# Side-chain changes in a minibinder against a HEPN domain protein

Target, a HEPN domain-containing protein from Cyanophyceae: MSEDSFPQAAARHLHDAKILLDKERWDNAVYLAGYVVECSFKVLVKVYIPEDQTAVKKYGHDLTELQGKAMDRLRLMYPVLDMQLPASRTTGTVLDKDHPERRYAKSGLWNQTQAEEAVNRAEEIYQETIPKFILDGILSSEEL

Starting minibinder, 71 residues: MILSKEERIKLIELLEEVANSPPEEQAEYLSKPEENRKKGPLGDIAYKIVRMVSFETLGRWVEEYKKRLGQ

Co-folded model of the target and the binder:
């Protein structure tokens, strides 16, 4: 019986992605940044729809649905969340498509600028969810 | 466990101390995880946040949350 934690996984992937950037390992920095985004948005789904455990599985790895349809569902269910949900999205970065299929991508497809933008955007999304929700009193500090 | 209002106020005070420190002291703070862990549960939580959030963002949050928590 494994203990899953989207918040801890998001933090770990973000930390490792930053290490990979420092080591000029662009391909996997982008790959891990995609999982930072996935985990960060899944925290919101799990927190606000806890009785529907299939909700998280329903979106799978689909970042477009997690960032769009899932967040739109939360706004409809809980209108007060409109100002609290993350505003940042992957739009305009290489994270916008191919997650997680880019794990099979040829080496060297993304340059430094692309990887930095992807990791920075993932970091913005992480910051708007997990530590902010701890400060808001919504997420348990044990998830750090 | 969800932090109480009092605990969140204390956590914001810890974050403010780091956010307002000179860059040299901020770097020293990040290099000493064991010392921050020994400062108790809120110290450990503060460190885990500081290591994952830019100091610019941290400063903005400190000001925002001080207003929201009545400080």
């Amino acid at each position: 019986m494994s203990e899953d934690s989207f918040p801890q996984a998001a933090a770990r992937h973000l930390h490792d992605a930053k290490i990979l950037l420092d080591k000029e390992r662009w391909d996997n920095a982008v790959y891990l940044a995609g999982y930072v985004v996935e985990c960060s948005f899944k925290v919101l789904v799990k927190v606000y729809i806890p009785e529907d455990q299939t909700a998280v599985k329903k979106y799978g790895h689909d970042l477009t649905e997690l960032q769009g349809k899932a967040m739109d569902r939360l706004r409809l269910m809980y209108p007060v969340l409109d100002m609290q949900l993350p505003a940042s999205r992957t739009t305009g970065t290489v994270l916008d498509k191919d997650h997680p299929e880019r794990r099979y991508a040829k080496s060297g497809l993304w340059n430094q600028t692309q990887a930095e933008e992807a990791v920075n955007r993932a970091e913005e999304i992480y910051q708007e969810t997990i530590p902010k929700f701890i400060l808001d009193g919504i997420l348990s500090s044990e998830e750090l | 466990m969800i932090l109480s209002k009092e605990e969140r106020i204390k956590l914001i005070e810890l974050l403010e101390e780091v956010a307002n420190s000179p860059p040299e002291e901020q770097a020293e703070y990040l290099s000493k995880p064991e010392e921050n862990r020994k400062k108790g549960p809120l110290g450990d939580i503060a460190y885990k946040i500081v290591r994952m959030v830019s100091f610019e963002t941290l400063g903005r949050w400190v000001e925002e949350y001080k207003k929201r928590l009545g400080q």

The site centers on a helical stretch of the target from Tyr126 to Asp136, where nonpolar Pro131 and Leu135 lie among polar and charged side chains. It continues along the target's tail to the last residue, Leu144, and takes in a helical patch around Ala11. The binder meets it with its N-terminal loop and helices 1, 4 and 5.

All structures and binding effects here are computed, and none is measured. Each variant is made from and compared with the template, the best design up to that point.

## L15W

Binder Leu15, in helix 1, rests against target Leu135. Tryptophan here is predicted to destabilize the complex and is not kept. The variant cannot be placed reliably on the target; the indole may be too bulky for the space.

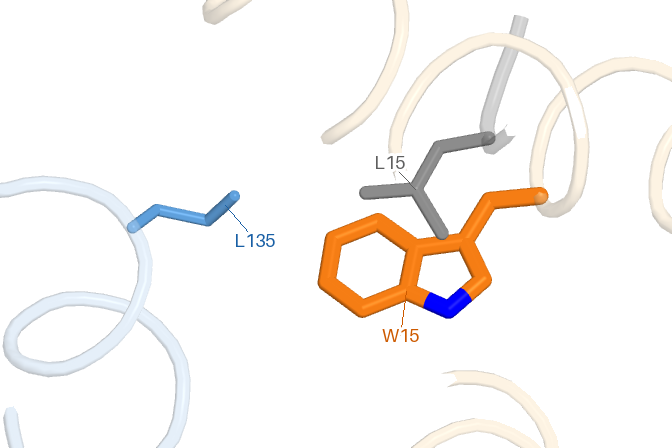
L15W beside target Leu135, with the old side chain in gray, the new one in orange and the target in blue. These views use one predicted model apiece and draw its polar contacts as dashes; only those that persist from model to model count as bonds in the text.

## I45L, T57E and R68W

In binder helix 4, Ile45 contacts target Ser141 and Leu144. In helix 5, Thr57 grazes target Gln127 and Arg68 forms a salt bridge with target Asp136. The variant comes out far behind in the prediction, with no dependable binding mode. Tryptophan cannot supply the charge for that bridge, though any of the changes could contribute.

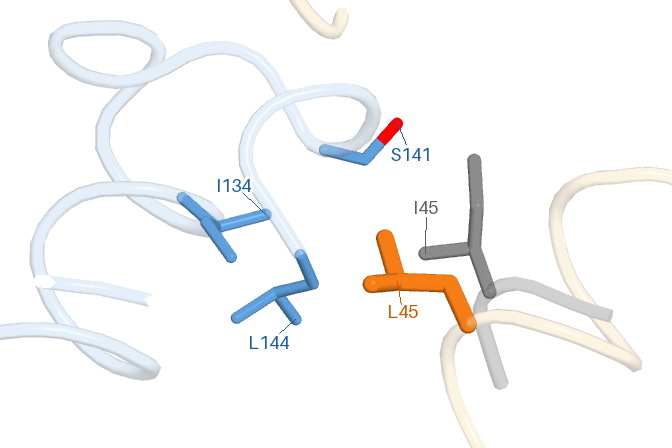
I45L with target Ile134, Ser141 and Leu144.

## L15E and M52A

Binder Leu15 touches target Leu135, while Met52 in helix 4 lies against target Ala11, Leu14, His15 and Tyr126. The pair is computed to be unfavorable, and its placement is uncertain. A carboxylate beside a leucine and a side chain cut to a methyl could each cost nonpolar contact.

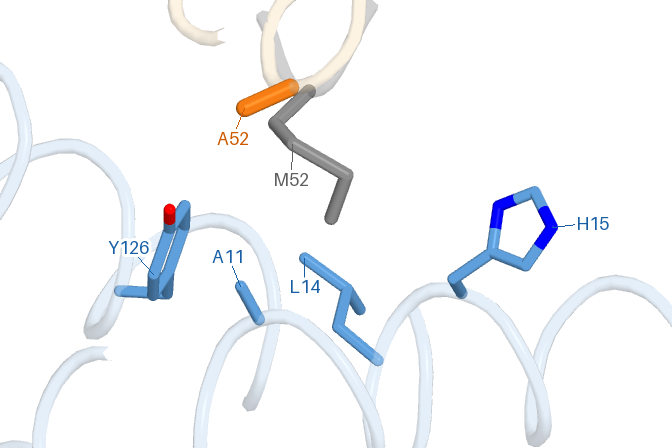
M52A with target Ala11, Leu14, His15 and Tyr126.

## I2K and W61Y

Ile2, in the binder's N-terminal loop, lies along target Gly137 to Ser140. Trp61 in helix 5 covers target Gln127, Pro131, Lys132 and Leu135. These changes are predicted to stabilize the complex, and both enter the template.

Binder Tyr61 keeps the last three of those contacts and hydrogen bonds to the backbone of target Gln127, a residue that binder Thr57 now also leans on. Binder Lys2 touches only target Gly137 and Ile138. The tyrosine hydroxyl is a plausible source of the gain, since it adds a polar bond to an aromatic contact.

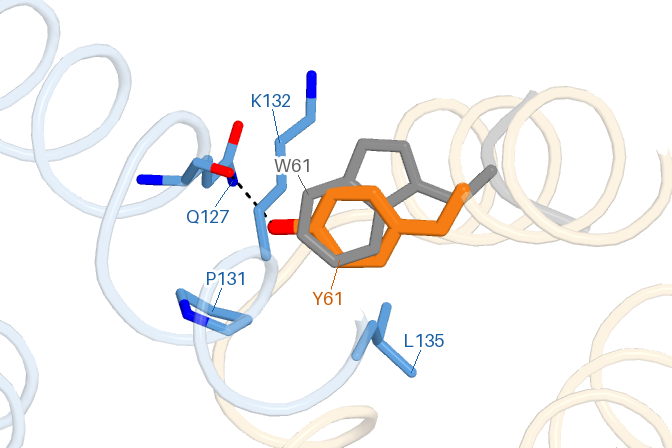
W61Y with target Gln127, Pro131, Lys132 and Leu135.

## P41L and T57I

Pro41, in a binder loop, has no lasting contact with the target, and binder Thr57 hydrogen bonds to target Gln127. The variant comes out behind in the prediction. Its Leu41 only brushes target Ser141, and its Ile57 meets Gln127 without the hydrogen bond. Losing the hydroxyl or the proline's rigidity may be responsible.

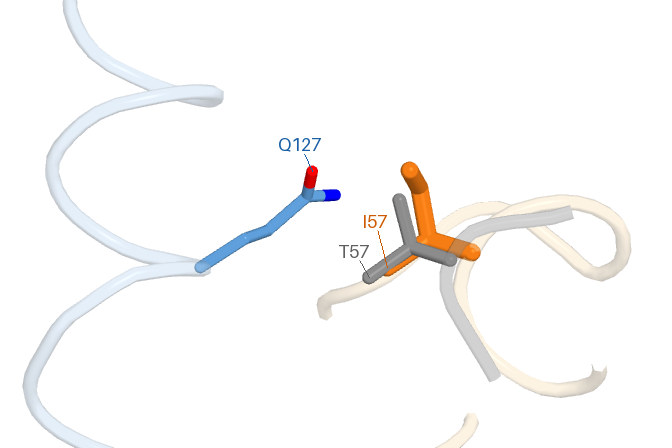
T57I beside target Gln127.

## M1L, K2M and V53H

The backbone of binder Met1 hydrogen bonds to target Ser141, Lys2 touches target Gly137 and Ile138, and Val53, in the loop after helix 4, contacts target Gln127. Together the changes are predicted to be very damaging. No trustworthy model of the complex emerges, so the contacts do not reveal the cause.

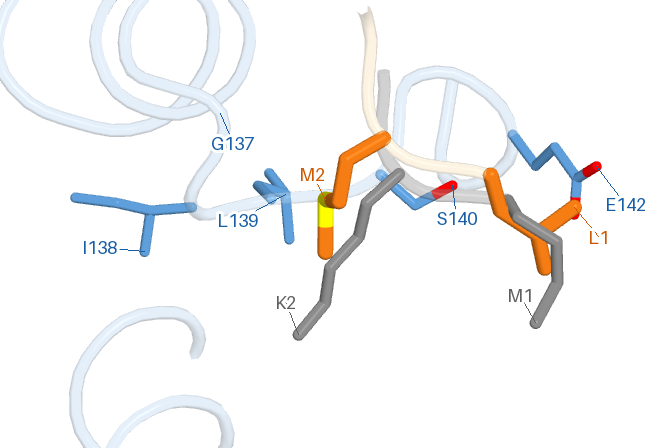
M1L and K2M with target Gly137 to Ser140 and Glu142.

## R8Q

Arg8, in binder helix 1, stretches over target Leu135, Asp136 and Gly137. Glutamine is predicted to destabilize the complex greatly and leaves the binding mode unresolved. Arginine's length and positive charge probably suit this helix end, with its aspartate and exposed carbonyls.

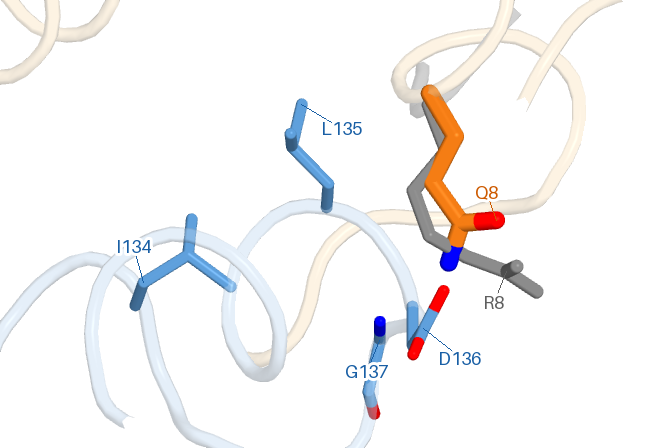
R8Q with target Ile134 to Gly137.

## I45L and K48R

Binder Ile45 and Lys48, both in helix 4, touch target Ser141 and Leu144, respectively. The changes are computed to be unfavorable. Binder Leu45 adds contacts with target Ile134 and Leu144, and Arg48 hydrogen bonds to the latter's backbone, but binder Ile12 loses its packing against target Leu135. The gains at the tail may come at the expense of the central fit.

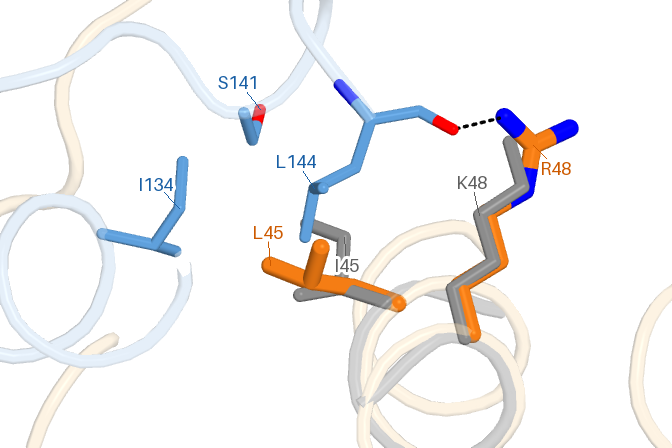
I45L and K48R with target Ile134, Ser141 and Leu144.

## L11N and I45S

Binder Leu11, in helix 1, sits against target Leu135, and binder Ile45 against target Ser141. In the prediction this variant falls far behind and cannot be positioned with confidence. Both changes replace nonpolar bulk with smaller polar groups, which could loosen the interface or the binder's own fold.

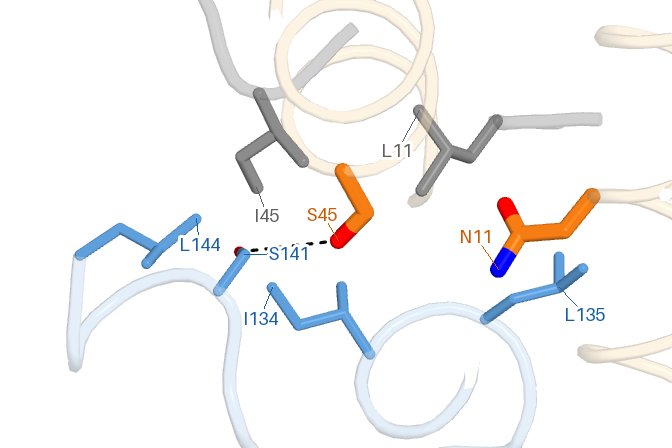
L11N and I45S with target Ile134, Leu135, Ser141 and Leu144.

## M1G

Binder Met1 hydrogen bonds to target Ser141 through its backbone. Glycine is predicted to be advantageous and joins the template. The bonds to Ser141 persist, and another appears to target Glu142, though not in later models. These bonds need no binder side chain, and glycine's flexibility may let them form more easily.

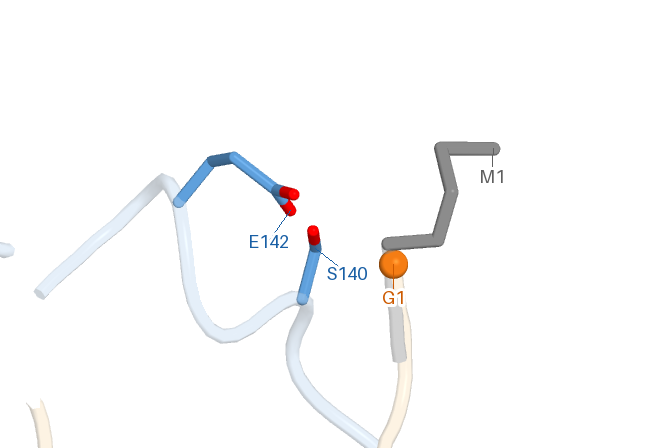
M1G with target Ser140 and Glu142.

## L11P, I45K and S54T

Binder Leu11 and Ile45 contact target Leu135 and Ser141, respectively, while Ser54, in the loop before helix 5, skims target Gln127. The combination is computed to be highly unfavorable, and its bound arrangement is uncertain. Proline probably disturbs helix 1, but its effect is not separated from the others.

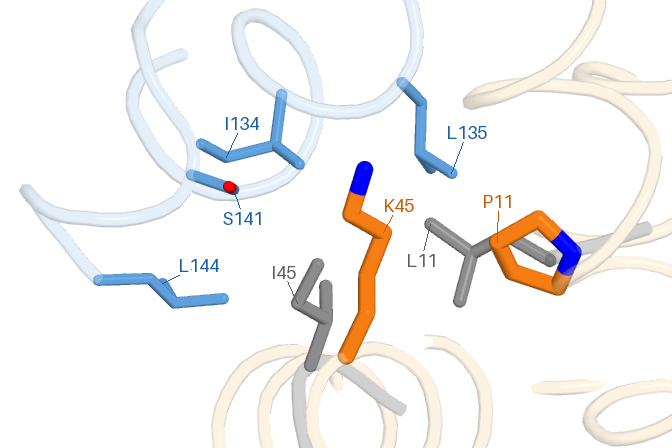
L11P and I45K laid onto the template's pose, with target Ile134, Leu135, Ser141 and Leu144.

## K2V and R68Y

Binder Lys2 touches target Gly137 and Ile138. Binder Arg68 pairs with target Asp136 but also lies near the like charge of target Lys132. The changes are predicted to destabilize the complex. In the binder, Val2 keeps the same neighbors while Tyr68 makes no stable contact, so the lost salt bridge is the likelier cause.

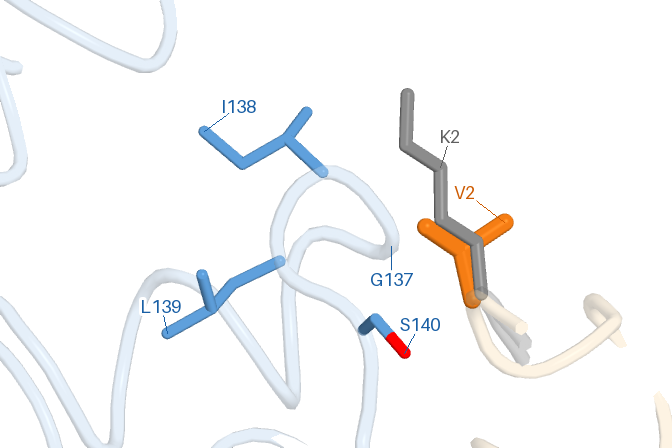
K2V with target Gly137 to Ser140.

## M52R, S54T and R68K

Binder Met52 contacts target Ala11, Leu14 and Tyr126, Ser54 skims target Gln127, and Arg68 pairs with target Asp136. The variant comes out ahead in the prediction and becomes the template.

Binder Arg52 still meets target Ala11 and Tyr126 and hydrogen bonds to the backbone of target Leu144. Binder Lys68 keeps the salt bridge without the close approach to target Lys132, and Thr54 lightly touches target Glu123 and Gln127. Elsewhere, binder Arg8 gains a hydrogen bond to the target's Asp136 backbone, and binder Ile49 reaches target Leu135. Added bonds and reduced repulsion may both help, and no single change can be credited.

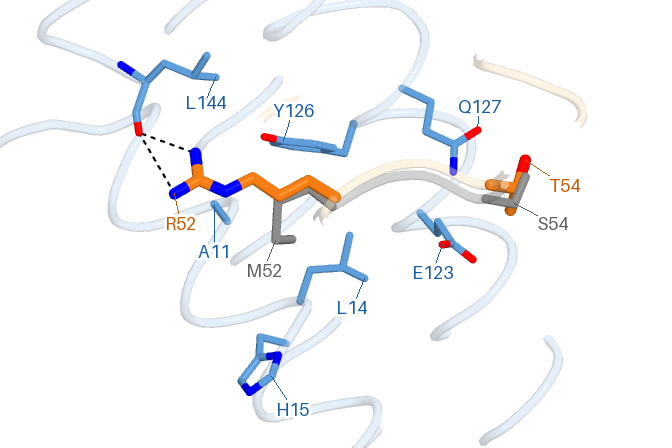
M52R and S54T with target residues including Ala11, Glu123, Tyr126, Gln127 and Leu144.

## L15K

In this template, binder Leu15 makes only slight contact with target Leu135. Lysine is predicted to be severely damaging and gives no reliable placement. So light a contact hardly explains the loss. As variants with tryptophan and glutamate here also fall behind, leucine may be supporting the binder's own packing.

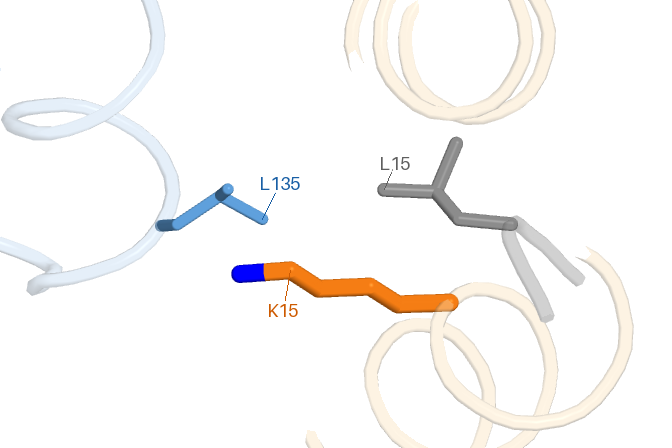
L15K laid onto the template's pose, beside target Leu135.

## L3G, R8Q and I12V

Binder Leu3, in the N-terminal loop, touches target Ser141. In helix 1, Arg8 spans target Leu135 to Gly137 and Ile12 grazes target Leu135. The variant is computed to be strongly unfavorable.

The binder shifts: its Gly3 and Val12 lack steady contacts, its Gln8 scarcely reaches target Leu135 and Asp136, and its Gly1 loses the bonds to target Ser141. R8Q alone carries a large penalty in an earlier template and could explain much of this one.

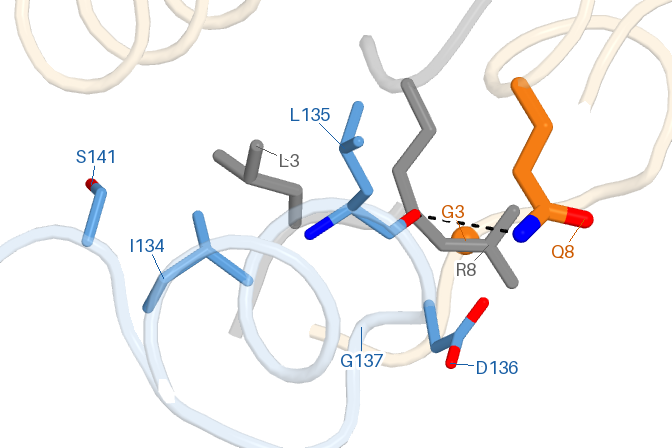
L3G and R8Q with target Ile134 to Gly137 and Ser141.

## R8E, L11F and R52P

Binder Arg8 and Arg52 hydrogen bond to the backbones of target Asp136 and Leu144, respectively, and binder Leu11 touches target Leu135. The prediction puts this variant far behind, without a settled binding mode. Glutamate may repel Asp136, phenylalanine may crowd Leu135, and proline may distort helix 4.

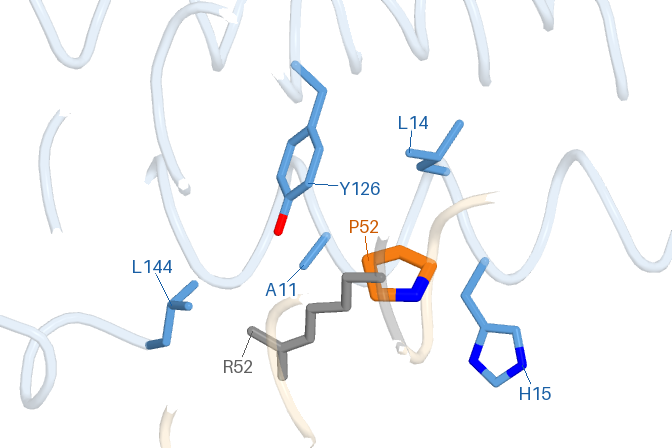
R52P with target Ala11, Leu14, His15, Tyr126 and Leu144.

## G1N, R60A and K68M

Binder Gly1 hydrogen bonds to target Ser141. In helix 5, Arg60 forms a salt bridge with target Glu128, close to target Arg89, and Lys68 forms one with target Asp136. The changes are predicted to destabilize the complex sharply.

Binder Asn1 bonds through its backbone to target Ser140 and Ser141, but binder Ala60 and Met68 have no lasting partners. The missing salt bridges probably outweigh gains elsewhere, such as a backbone hydrogen bond from binder Thr54 to target Gln127.

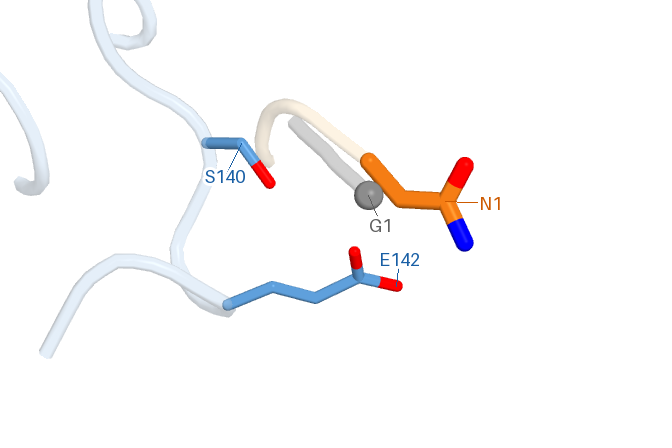
G1N with target Ser140 and Glu142.

## I12V, I49A and Y61I

Binder Ile12 grazes target Leu135, and Ile49 in helix 4 contacts target Leu135 and Leu144. Binder Tyr61 covers target Pro131, Lys132 and Leu135 and bonds to target Gln127. This set is predicted to be highly damaging, and the complex cannot be modelled with confidence. Each change shrinks a side chain around Leu135, which likely leaves it poorly enclosed.

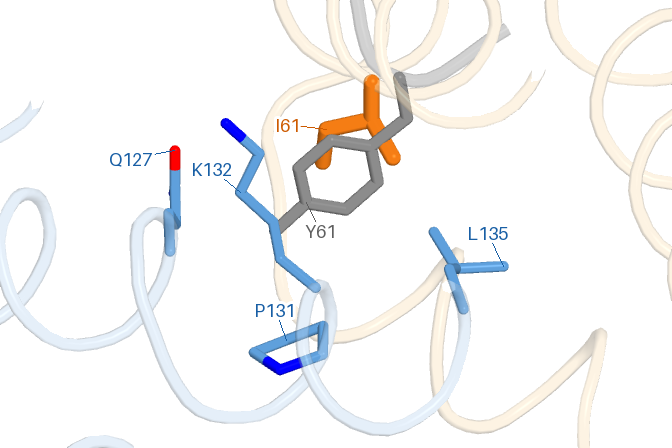
Y61I laid onto the template's pose, with target Gln127, Pro131, Lys132 and Leu135.

## Y61W

This change restores the starting residue where binder Tyr61 hydrogen bonds to the backbone of target Gln127. It comes out behind in the prediction. Binder Trp61 touches the same target residues without that bond. Binder Val53 gains contact with target Pro131, but Arg8 loses target Leu135 and Arg60 loses its bridge to target Glu128. The single change supports a preference for tyrosine, probably for its hydroxyl and smaller ring.

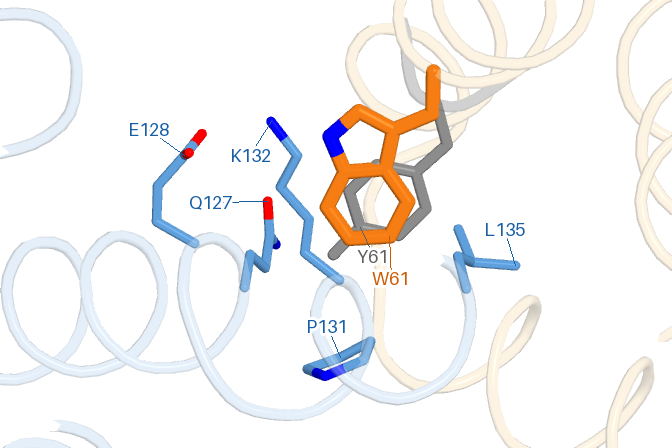
Y61W with target Gln127, Glu128, Pro131, Lys132 and Leu135.

## M1G, I2K, M52R, S54T, W61Y and R68K together

The best design overall carries these changes. It comes out far ahead of the start in the prediction, and its interface is modelled with confidence.

Final sequence: GKLSKEERIKLIELLEEVANSPPEEQAEYLSKPEENRKKGPLGDIAYKIVRRVTFETLGRYVEEYKKKLGQ

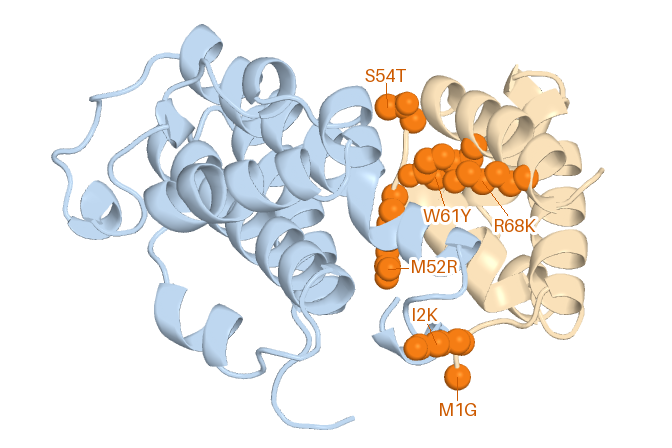
The final complex, with the target in pale blue, the binder in pale orange and side chains that differ from the start as orange spheres.

## What this target wants

The predictions favor a nonpolar enclosure for target Leu135, built from binder Leu11, Ile49, Tyr61 and Tyr65, with Leu15 nearby. The tyrosines also supply hydrogen bonds, Tyr61 to the backbone of target Gln127 and Tyr65 to target Lys132 and Asp136.

Around that center they favor complementary charges: binder Arg8 and Lys68 at target Asp136, binder Arg60 at target Glu128, and binder Glu64 at target Lys132. Along the target's tail, the favored binder has glycine at position 1 for backbone bonds and isoleucine at 45. Its Arg52, tested only with other changes, reaches from target Tyr126 to Leu144.

The predictions disfavor glutamine at binder position 8 and charged or oversized residues at 15. Combined changes also argue against removing the helix 5 salt bridges, shrinking the side chains around target Leu135, or putting proline in the contacting helices. Extra contacts at the edge are not enough to improve predicted binding when central ones are lost.